Engineer: The binder covers a mostly helical surface on a DUF732 domain-containing protein from an unclassified Nyceiraevirus.

The target sequence is MTACSSESEPVATTTVTESAAPSTWSSAAQDQTFLAQVELIDEFSSTSRASKIDMGRNVCVGYEQGKQMGVLQILIEEYNADAAASFMHAATSVYCPEHLR

The starting antibody is VH: EVKLVESGGGLVQPGGSLKLSCATSGFTVSDYHMYWVRQNSEKRLEWVAFIWSGGGPKFYADIVKGRFTISRDNAKNTLYLQMSRLKSEDTAMYYCTRSRKDTVGGKDFYVGLDDWGQGTLVTVSA VL: DIQMTQTTSSLSASLGDRVTISCRASQDVSKFVNWYQQKPDGTVKLLIFYASKLQSGVPSRFSGSGSGTDYSLTISNLEQEDIATYFCQQDYLPPYTFGGGTKLEIL

Predicted structure:
């Protein structure tokens, strides 16, 4: 009988906790915090919340790949330099603060 | 099972307009960065336009900026290219392509263009 | 814009040969170079991404290498289906430019 597997790690350390727990709580809180910041930027007022979140996460992917200058060029082209800088700052401060500075 | 099918090409006079469509299946178009790439009669490939995943920002080659508009209809899983004020140098085979996507640690990384349509021919001739 | 240069526009080789196709970027592209195969019927496929990574479903006789400004595609043990034009592309900075292509013919 494998009863010891249910005792050693059953409640907190098993994959059941991962699937049942709010394991995405910090992600949802990040998204809410990010949206609060970028909704202050008028140039993004017509962009849906889902698109803003996707864009914000794409900013951080760009930094992780070393492609942040390409990301900036894309945002400047669509919006303008000030809006692009504000958006990138909001995204990095919320989703990837290690890339601030 | 990924499929991209371009349509809407044809013969048009200089100054005319065309709207290209790219019907996609086997993936959700809004999850990928999407591109239009063209190939001229000299077989040179030229990037034309790009739209970020999620309906985000668009980027255009300088030679088409202000004349072409990329767009996406997520409900129809379709990418578009509206072309206006067409010139003879716009004559090309137009390909719809998607970014290659790797998901690592819950993050989506985009490098390369892993699926291409068959192309649709645009001929701009007086 | 970053210019991608393939100085060899056409190349002939025999079945079983090993060929190397070169591509040079006008500035450092940090290994963001991709390679595409275009068959005579116009079909385009990704072969190599991020300088050296093999796309799923691509035969292992294809390989890529390079860094900085200098990149190459190597095809070993050439087969008849390798008759195609090969393009490099950078996707480091937009616009994501392509090389002029290298047409490979099998003798």
């Amino acid at each position: 009988m494998t009863a010891c597997s249910s005792e050693s790690e059953p409640v907190a350390t098993t994959t059941v906790t991962e699937s049942a727990a709010p394991s995405t709580w910090s992600s949802a809180a990040q998204d809410q915090t990010f949206l609060a910041q970028v909704e202050l930027i008028d140039e993004f007022s017509s962009t849906s919340r889902a698109s803003k979140i996707d864009m914000g996460r794409n900013v951080c992917v760009g930094y992780e790949q070393g492609k942040q200058m390409g990301v900036l060029q894309i945002l400047i082209e669509e919006y303008n330099a000030d809006a692009a800088a504000s958006f990138m700052h909001a995204a990095t401060s919320v989703y990837c603060p290690e890339h601030l500075r | 099972e990924v499929k991209l099918v371009e349509s809407g090409g044809g013969l048009v006079q200089p100054g005319g307009s065309l709207k290209l469509s790219c019907a996609t299946s086997g993936f959700t178009v809004s999850d990928y960065h999407m591109y239009w790439v063209r190939q001229n009669s000299e077989k040179r490939l030229e990037w034309v336009a790009f739209i970020w995943s999620g309906g985000g920002p668009k980027f255009y080659a300088d030679i088409v900026k202000g004349r072409f508009t990329i767009s996406r209809d997520n409900a129809k899983n379709t990418l578009y290219l509206q072309m206006s004020r067409l010139k003879s140098e716009d004559t090309a085979m137009y390909y719809c392509t998607r970014s290659r996507k790797d998901t690592v640690g819950g993050k989506d990384f985009y490098v390369g263009l892993d699926d291409w349509g068959q192309g649709t021919l645009v001929t701009v001739s007086a | 814009d970053i210019q991608m240069t393939q100085t060899t526009s056409s190349l002939s080789a025999s079945l079983g040969d090993r060929v190397t196709i070169s591509c040079r970027a006008s500035q450092d592209v940090s290994k963001f170079v991709n390679w595409y195969q275009q068959k005579p019927d116009g079909t385009v496929k990704l072969l190599i991404f991020y300088a050296s990574k093999l796309q799923s479903g691509v035969p292992s006789r294809f390989s890529g290498s390079g860094s900085g400004t200098d990149y190459s595609l190597t095809i070993s043990n050439l087969e008849q289906e390798d008759i195609a034009t090969y393009f490099c592309q950078q996707d480091y900075l937009p616009p994501y430019t392509f090389g002029g292509g290298t047409k490979l013919e099998i003798l």

How should I read the comparisons?

Analyst: Every structure and verdict here comes from computation, with no affinity measured. Each candidate is compared with the parent sequence, the best design up to that point. Numbering runs sequentially along each chain, rather than by an antibody scheme. Binder residues are marked heavy or light; all others belong to the target.

Engineer: What happens with light F32L and light D91S?

Analyst: The candidate is predicted to bind far worse. In the parent sequence, light F32 in CDR-L1 rests against target Q65 and K67, and light D91 in CDR-L3 forms a backbone hydrogen bond with K67. The candidate has no reliable pose, so losing the ring or the charge near that lysine is only a possible cause.

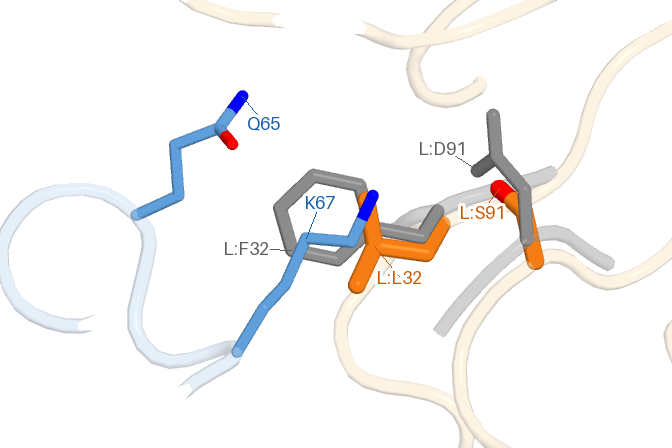
Light F32L and D91S beside target Q65 and K67, with old side chains gray, new ones orange and target residues blue. Each close-up shows one of several predicted models, with close polar atoms joined by dashes; the text counts only contacts that most of the models share.

Engineer: And heavy F50H with heavy S53A, in CDR-H2?

Analyst: That is a much poorer predicted binder. Heavy F50 lies against target I74, and heavy S53 hydrogen-bonds to target N58. Histidine is more polar and alanine lacks the hydroxyl, so either could matter, but no dependable complex emerges to check.

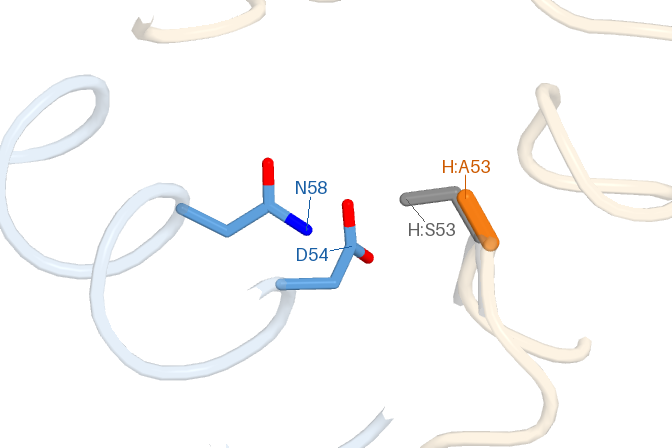
Heavy S53A near target D54 and N58.

Engineer: How about heavy W52Y, G56Y and F109W?

Analyst: The modelled interaction gets far weaker, and the binder's placement becomes uncertain. Heavy W52 spans target M55, N58, V71, I74 and L75, a largely hydrophobic patch that tyrosine may cover less well. Heavy G56 only grazes M55, and heavy F109 in CDR-H3 meets Q65; enlarging either could cause crowding.

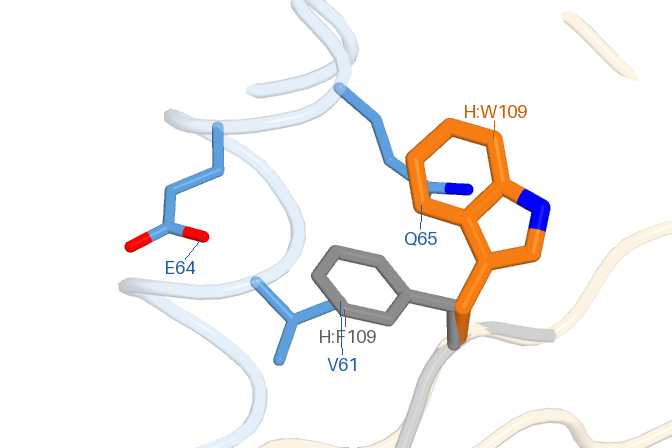
Heavy F109W with target V61, E64 and Q65.

Engineer: What do heavy G54N, heavy K58H and light Y92D do?

Analyst: They are expected to reduce affinity sharply. Heavy G54 and K58 make backbone hydrogen bonds with target S51 and E78, respectively, while light Y92 skims G66, K67 and G70. Removing a positive charge near E78 may hurt, though without a credible pose the edits cannot be separated.

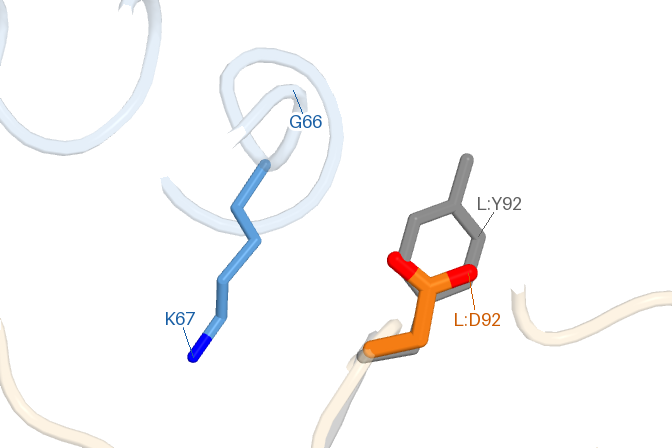
Light Y92D next to target G66 and K67.

Engineer: What about heavy S53N, heavy G54L and light L93Y?

Analyst: This candidate is expected to be a much stronger binder, and it becomes the parent sequence. Heavy N53 keeps the hydrogen bond to target N58 and adds one to D54. Heavy L54 trades glycine's backbone bond for packing against target S51 and D54. Light L93 touches just M69, whereas the tyrosine also covers G70 and Q73 and hydrogen-bonds to Q73. Heavy K58 gains a salt bridge with E78 too. Longer side chains plausibly reach more of the helical surface, but the credit is shared.

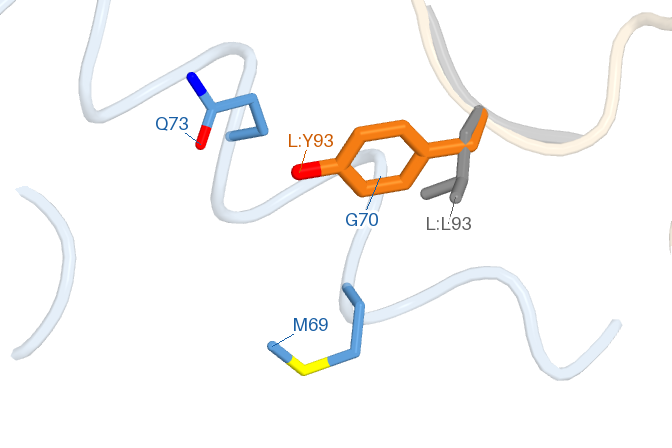
Light L93Y against target M69, G70 and Q73.

Engineer: Suppose we take heavy K58R, light Y92A and light P94T.

Analyst: Predicted binding is far worse, with no trustworthy pose. Arginine preserves the charge facing target E78. Alanine, however, removes the light Y92 ring now lying on K67, and threonine replaces the rigid light P94 that sits on G70 and I74, perhaps loosening CDR-L3.

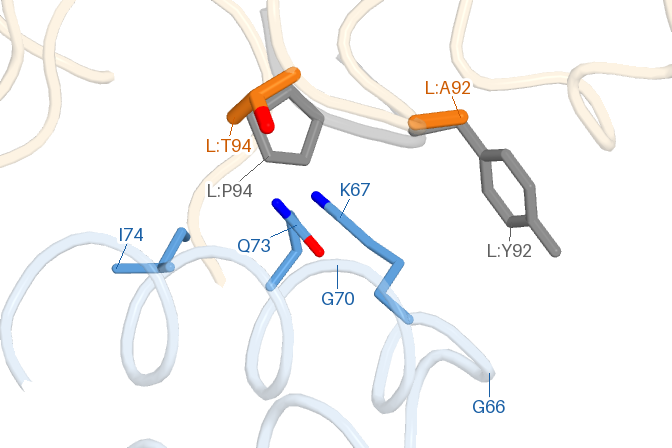
Light P94T and Y92A with target G66, K67, G70, Q73 and I74.

Engineer: And heavy K58R paired with heavy G56T?

Analyst: The pair gives a better predicted binder, so both edits carry forward. Heavy G56 hardly reaches target E78, but threonine packs against M55 and hydrogen-bonds to Y79, which suits a side chain with both a methyl and a hydroxyl. Heavy R58 keeps lysine's backbone bond and salt bridge with E78. Nearby, heavy P57 picks up I74 and E78, while heavy W52 lets go of I74. The new contacts point toward threonine, though it is not tested alone.

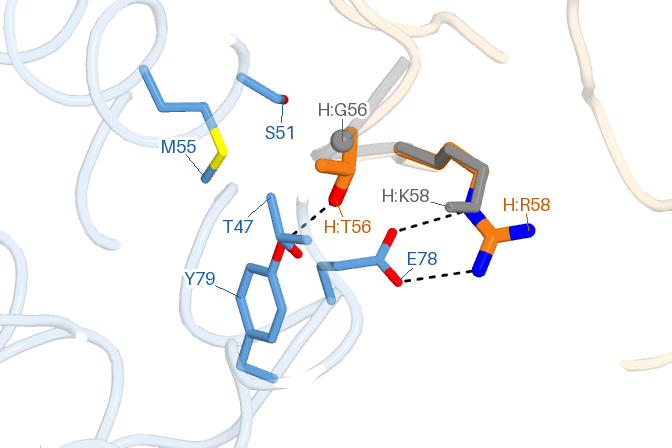
Heavy G56T and K58R among target T47, S51, M55, E78 and Y79.

Engineer: How do heavy W52L, T56G and P57N fare?

Analyst: They are expected to make a far weaker binder, whose position is unresolved. The edits shrink the side chain on target M55, N58 and V71, remove the hydroxyl bonded to Y79, and put a polar amide where proline meets M55, I74, L75 and E78. Together they probably strip away much of CDR-H2's hydrophobic packing.

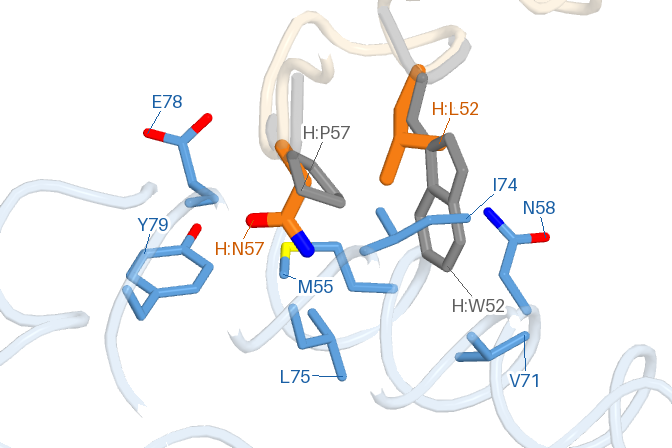
Heavy P57N and W52L facing target M55, N58, V71, I74, L75, E78 and Y79.

Engineer: What comes of heavy R58Y, light F32A and light Y96H?

Analyst: The modelled interaction weakens greatly. Tyrosine cannot replace heavy R58's salt bridge with target E78, and alanine lacks the ring that light F32 lays on Q65 and K67. Light Y96 only brushes I74. No convincing pose shows which change matters most.

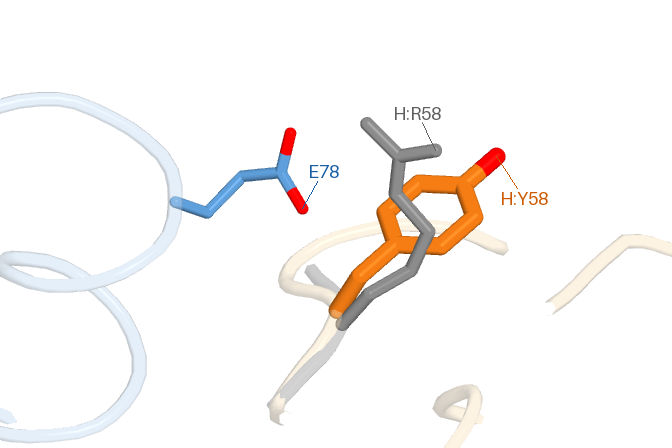
Heavy R58Y beside target E78.

Engineer: How about heavy F50M and F109S?

Analyst: Those edits are expected to enhance affinity, and they join the parent sequence. Heavy M50 stays against target I74, a natural partner for a flexible hydrophobic side chain. Heavy F109 covers V61, E64 and Q65 by this point, while serine retains only Q65. The contacts do not explain the gain.

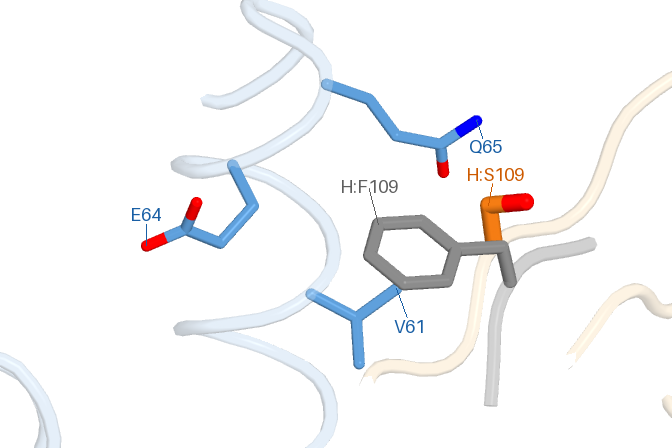
Heavy F109S near target V61, E64 and Q65.

Engineer: And heavy F59I with light Y92V?

Analyst: Predicted binding is essentially unchanged, so the parent sequence stays. Isoleucine meets target Q73, I74 and E77 just as heavy F59 does, and light 92 remains marginal near K67. Elsewhere, light D91 gains a salt bridge with K67, heavy D108 reaches V61, and light P94 loses I74. Neither aromatic ring seems essential.

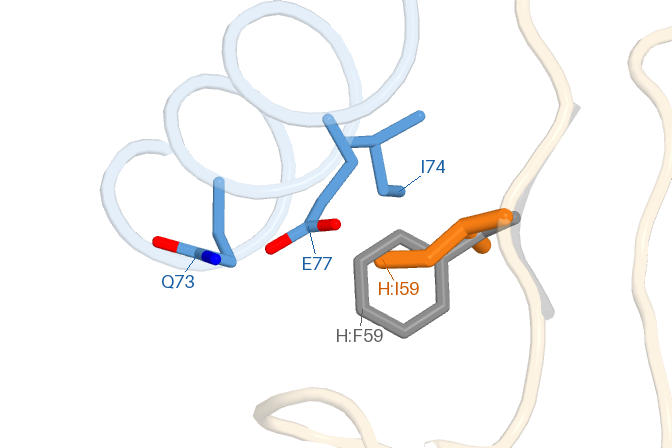
Heavy F59I against target Q73, I74 and E77.

Engineer: What about heavy N53S and L54V?

Analyst: The candidate is predicted to bind worse. Heavy S53 hydrogen-bonds to target D54 but misses N58, whereas asparagine reaches both. Valine still touches target S51 and D54, as leucine does. The lost hydrogen bond is the likelier cause, although the edits come together.

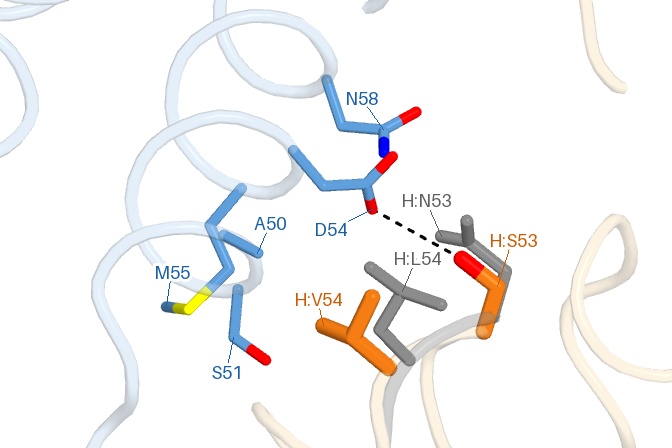
Heavy L54V and N53S with target A50, S51, D54, M55 and N58.

Engineer: What is the effect of light D91Y and Y96F?

Analyst: The result is a far poorer predicted binder. Locally, the backbone bond from light 91 to target K67 persists, and light 96 still just grazes I74. Farther off, despite some new contacts, heavy W52 loses V71, heavy N53 its bond to N58, and heavy K107 its salt bridge with E64. Replacing the small acid with a bulky ring may shift the whole interface.

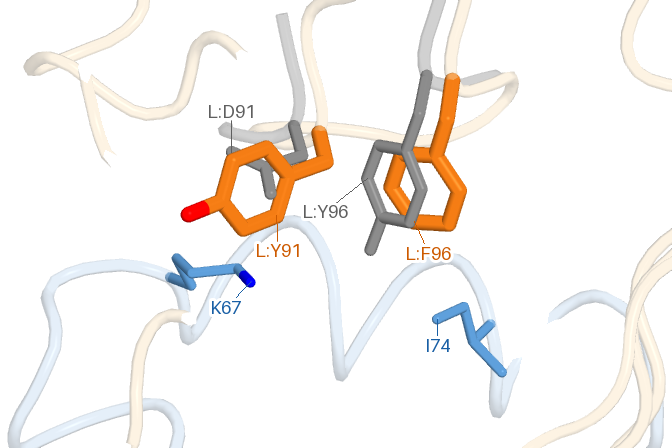
Light D91Y and Y96F near target K67 and I74.

Engineer: And heavy L54S with light Y93W?

Analyst: The modelled interaction stays about as strong, and neither edit is kept. Heavy S54 gives up packing on target D54 but touches S51 and makes a backbone hydrogen bond there. Light W93 covers M69, G70 and Q73 without tyrosine's hydrogen bond. Heavy N53 also loses its bond to D54, and heavy Y110 its bond to K67, while light Y92 settles onto K67. Both edited positions appear to allow alternatives.

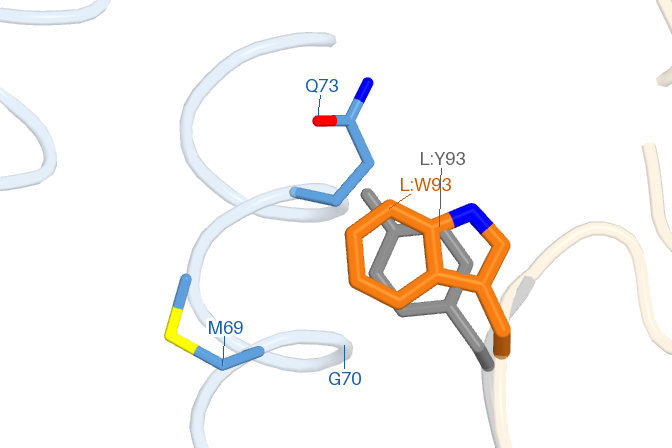
Light Y93W over target M69, G70 and Q73.

Engineer: What happens with heavy P57E, heavy R58P and light Y92F?

Analyst: Affinity is expected to fall steeply, and no pose is well supported. Glutamate brings a negative charge to heavy P57's site by target M55, I74, L75 and E78. Proline at heavy 58 removes both the charge that pairs with E78 and a backbone hydrogen-bond donor. These seem likelier causes than the mild change at light 92, on the fringe of G66 and K67.

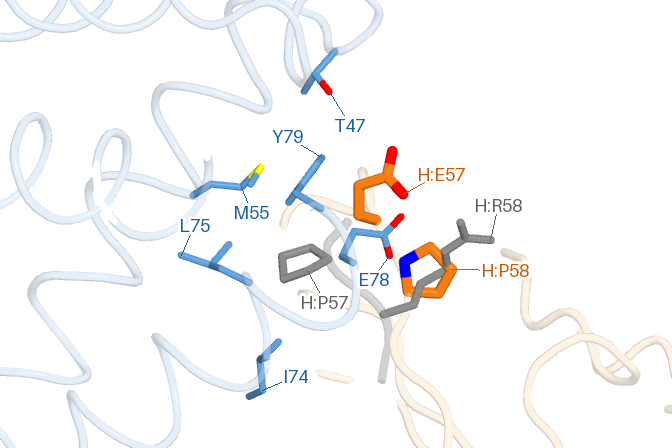
Heavy P57E and R58P among target T47, M55, I74, L75, E78 and Y79.

Engineer: How do heavy W52L and N53R compare?

Analyst: They are expected to yield a much weaker binder, with no reliable placement. Leucine offers less surface than heavy W52 to target M55, N58 and V71, and arginine may be too long to reproduce heavy N53's bonds with D54 and N58.

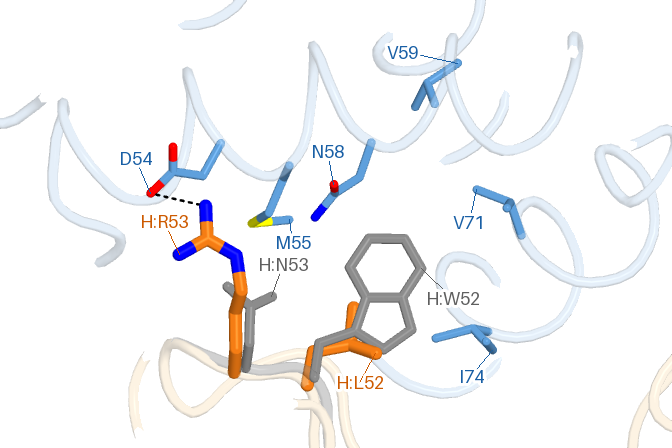
Heavy W52L and N53R beside target D54, M55, N58, V59, V71 and I74.

Engineer: Which design comes out best overall?

Analyst: The one with heavy F50M, S53N, G54L, G56T, K58R and F109S, plus light L93Y. It has a confidently modelled interface and is predicted to bind far better than the start.

Its sequence is VH: EVKLVESGGGLVQPGGSLKLSCATSGFTVSDYHMYWVRQNSEKRLEWVAMIWNLGTPRFYADIVKGRFTISRDNAKNTLYLQMSRLKSEDTAMYYCTRSRKDTVGGKDSYVGLDDWGQGTLVTVSA VL: DIQMTQTTSSLSASLGDRVTISCRASQDVSKFVNWYQQKPDGTVKLLIFYASKLQSGVPSRFSGSGSGTDYSLTISNLEQEDIATYFCQQDYYPPYTFGGGTKLEIL

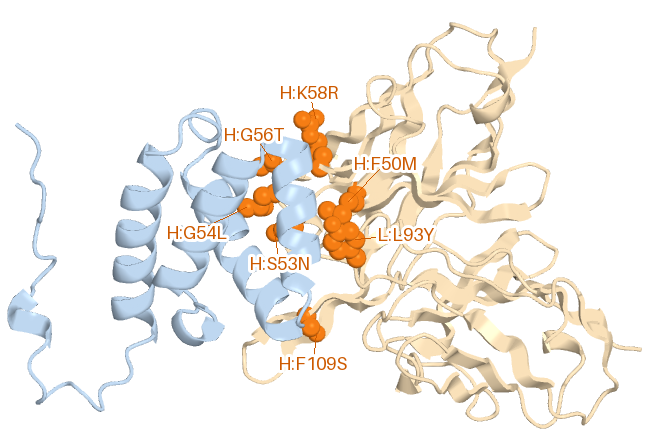
The whole final complex, with the target pale blue, the binder pale orange and side chains that differ from the start as orange spheres.

Engineer: So what does this target want from a binder?

Analyst: The predictions favor hydrophobic cover for target M55, V71, I74 and L75, supplied by heavy W52, P57 and M50, with heavy F59 and light P94 also on I74. Around that patch, they favor hydrogen-bonding side chains: heavy N53 for target D54 and N58, and heavy T56 for Y79. Positive charges at heavy 58, 65 and 107 pair with target E78, E77 and E64, respectively. Light F32, light D91 and heavy Y110 hold the K67 region, and a large aromatic at light 93 covers M69, G70 and Q73.

There seems to be some freedom at heavy 54, 59 and 109 and light 92. The predictions argue against replacing heavy W52 or P57, light F32, D91 or P94, or removing the positive charge at heavy 58. Each of those changes appears only alongside other edits, so its individual cost remains an inference.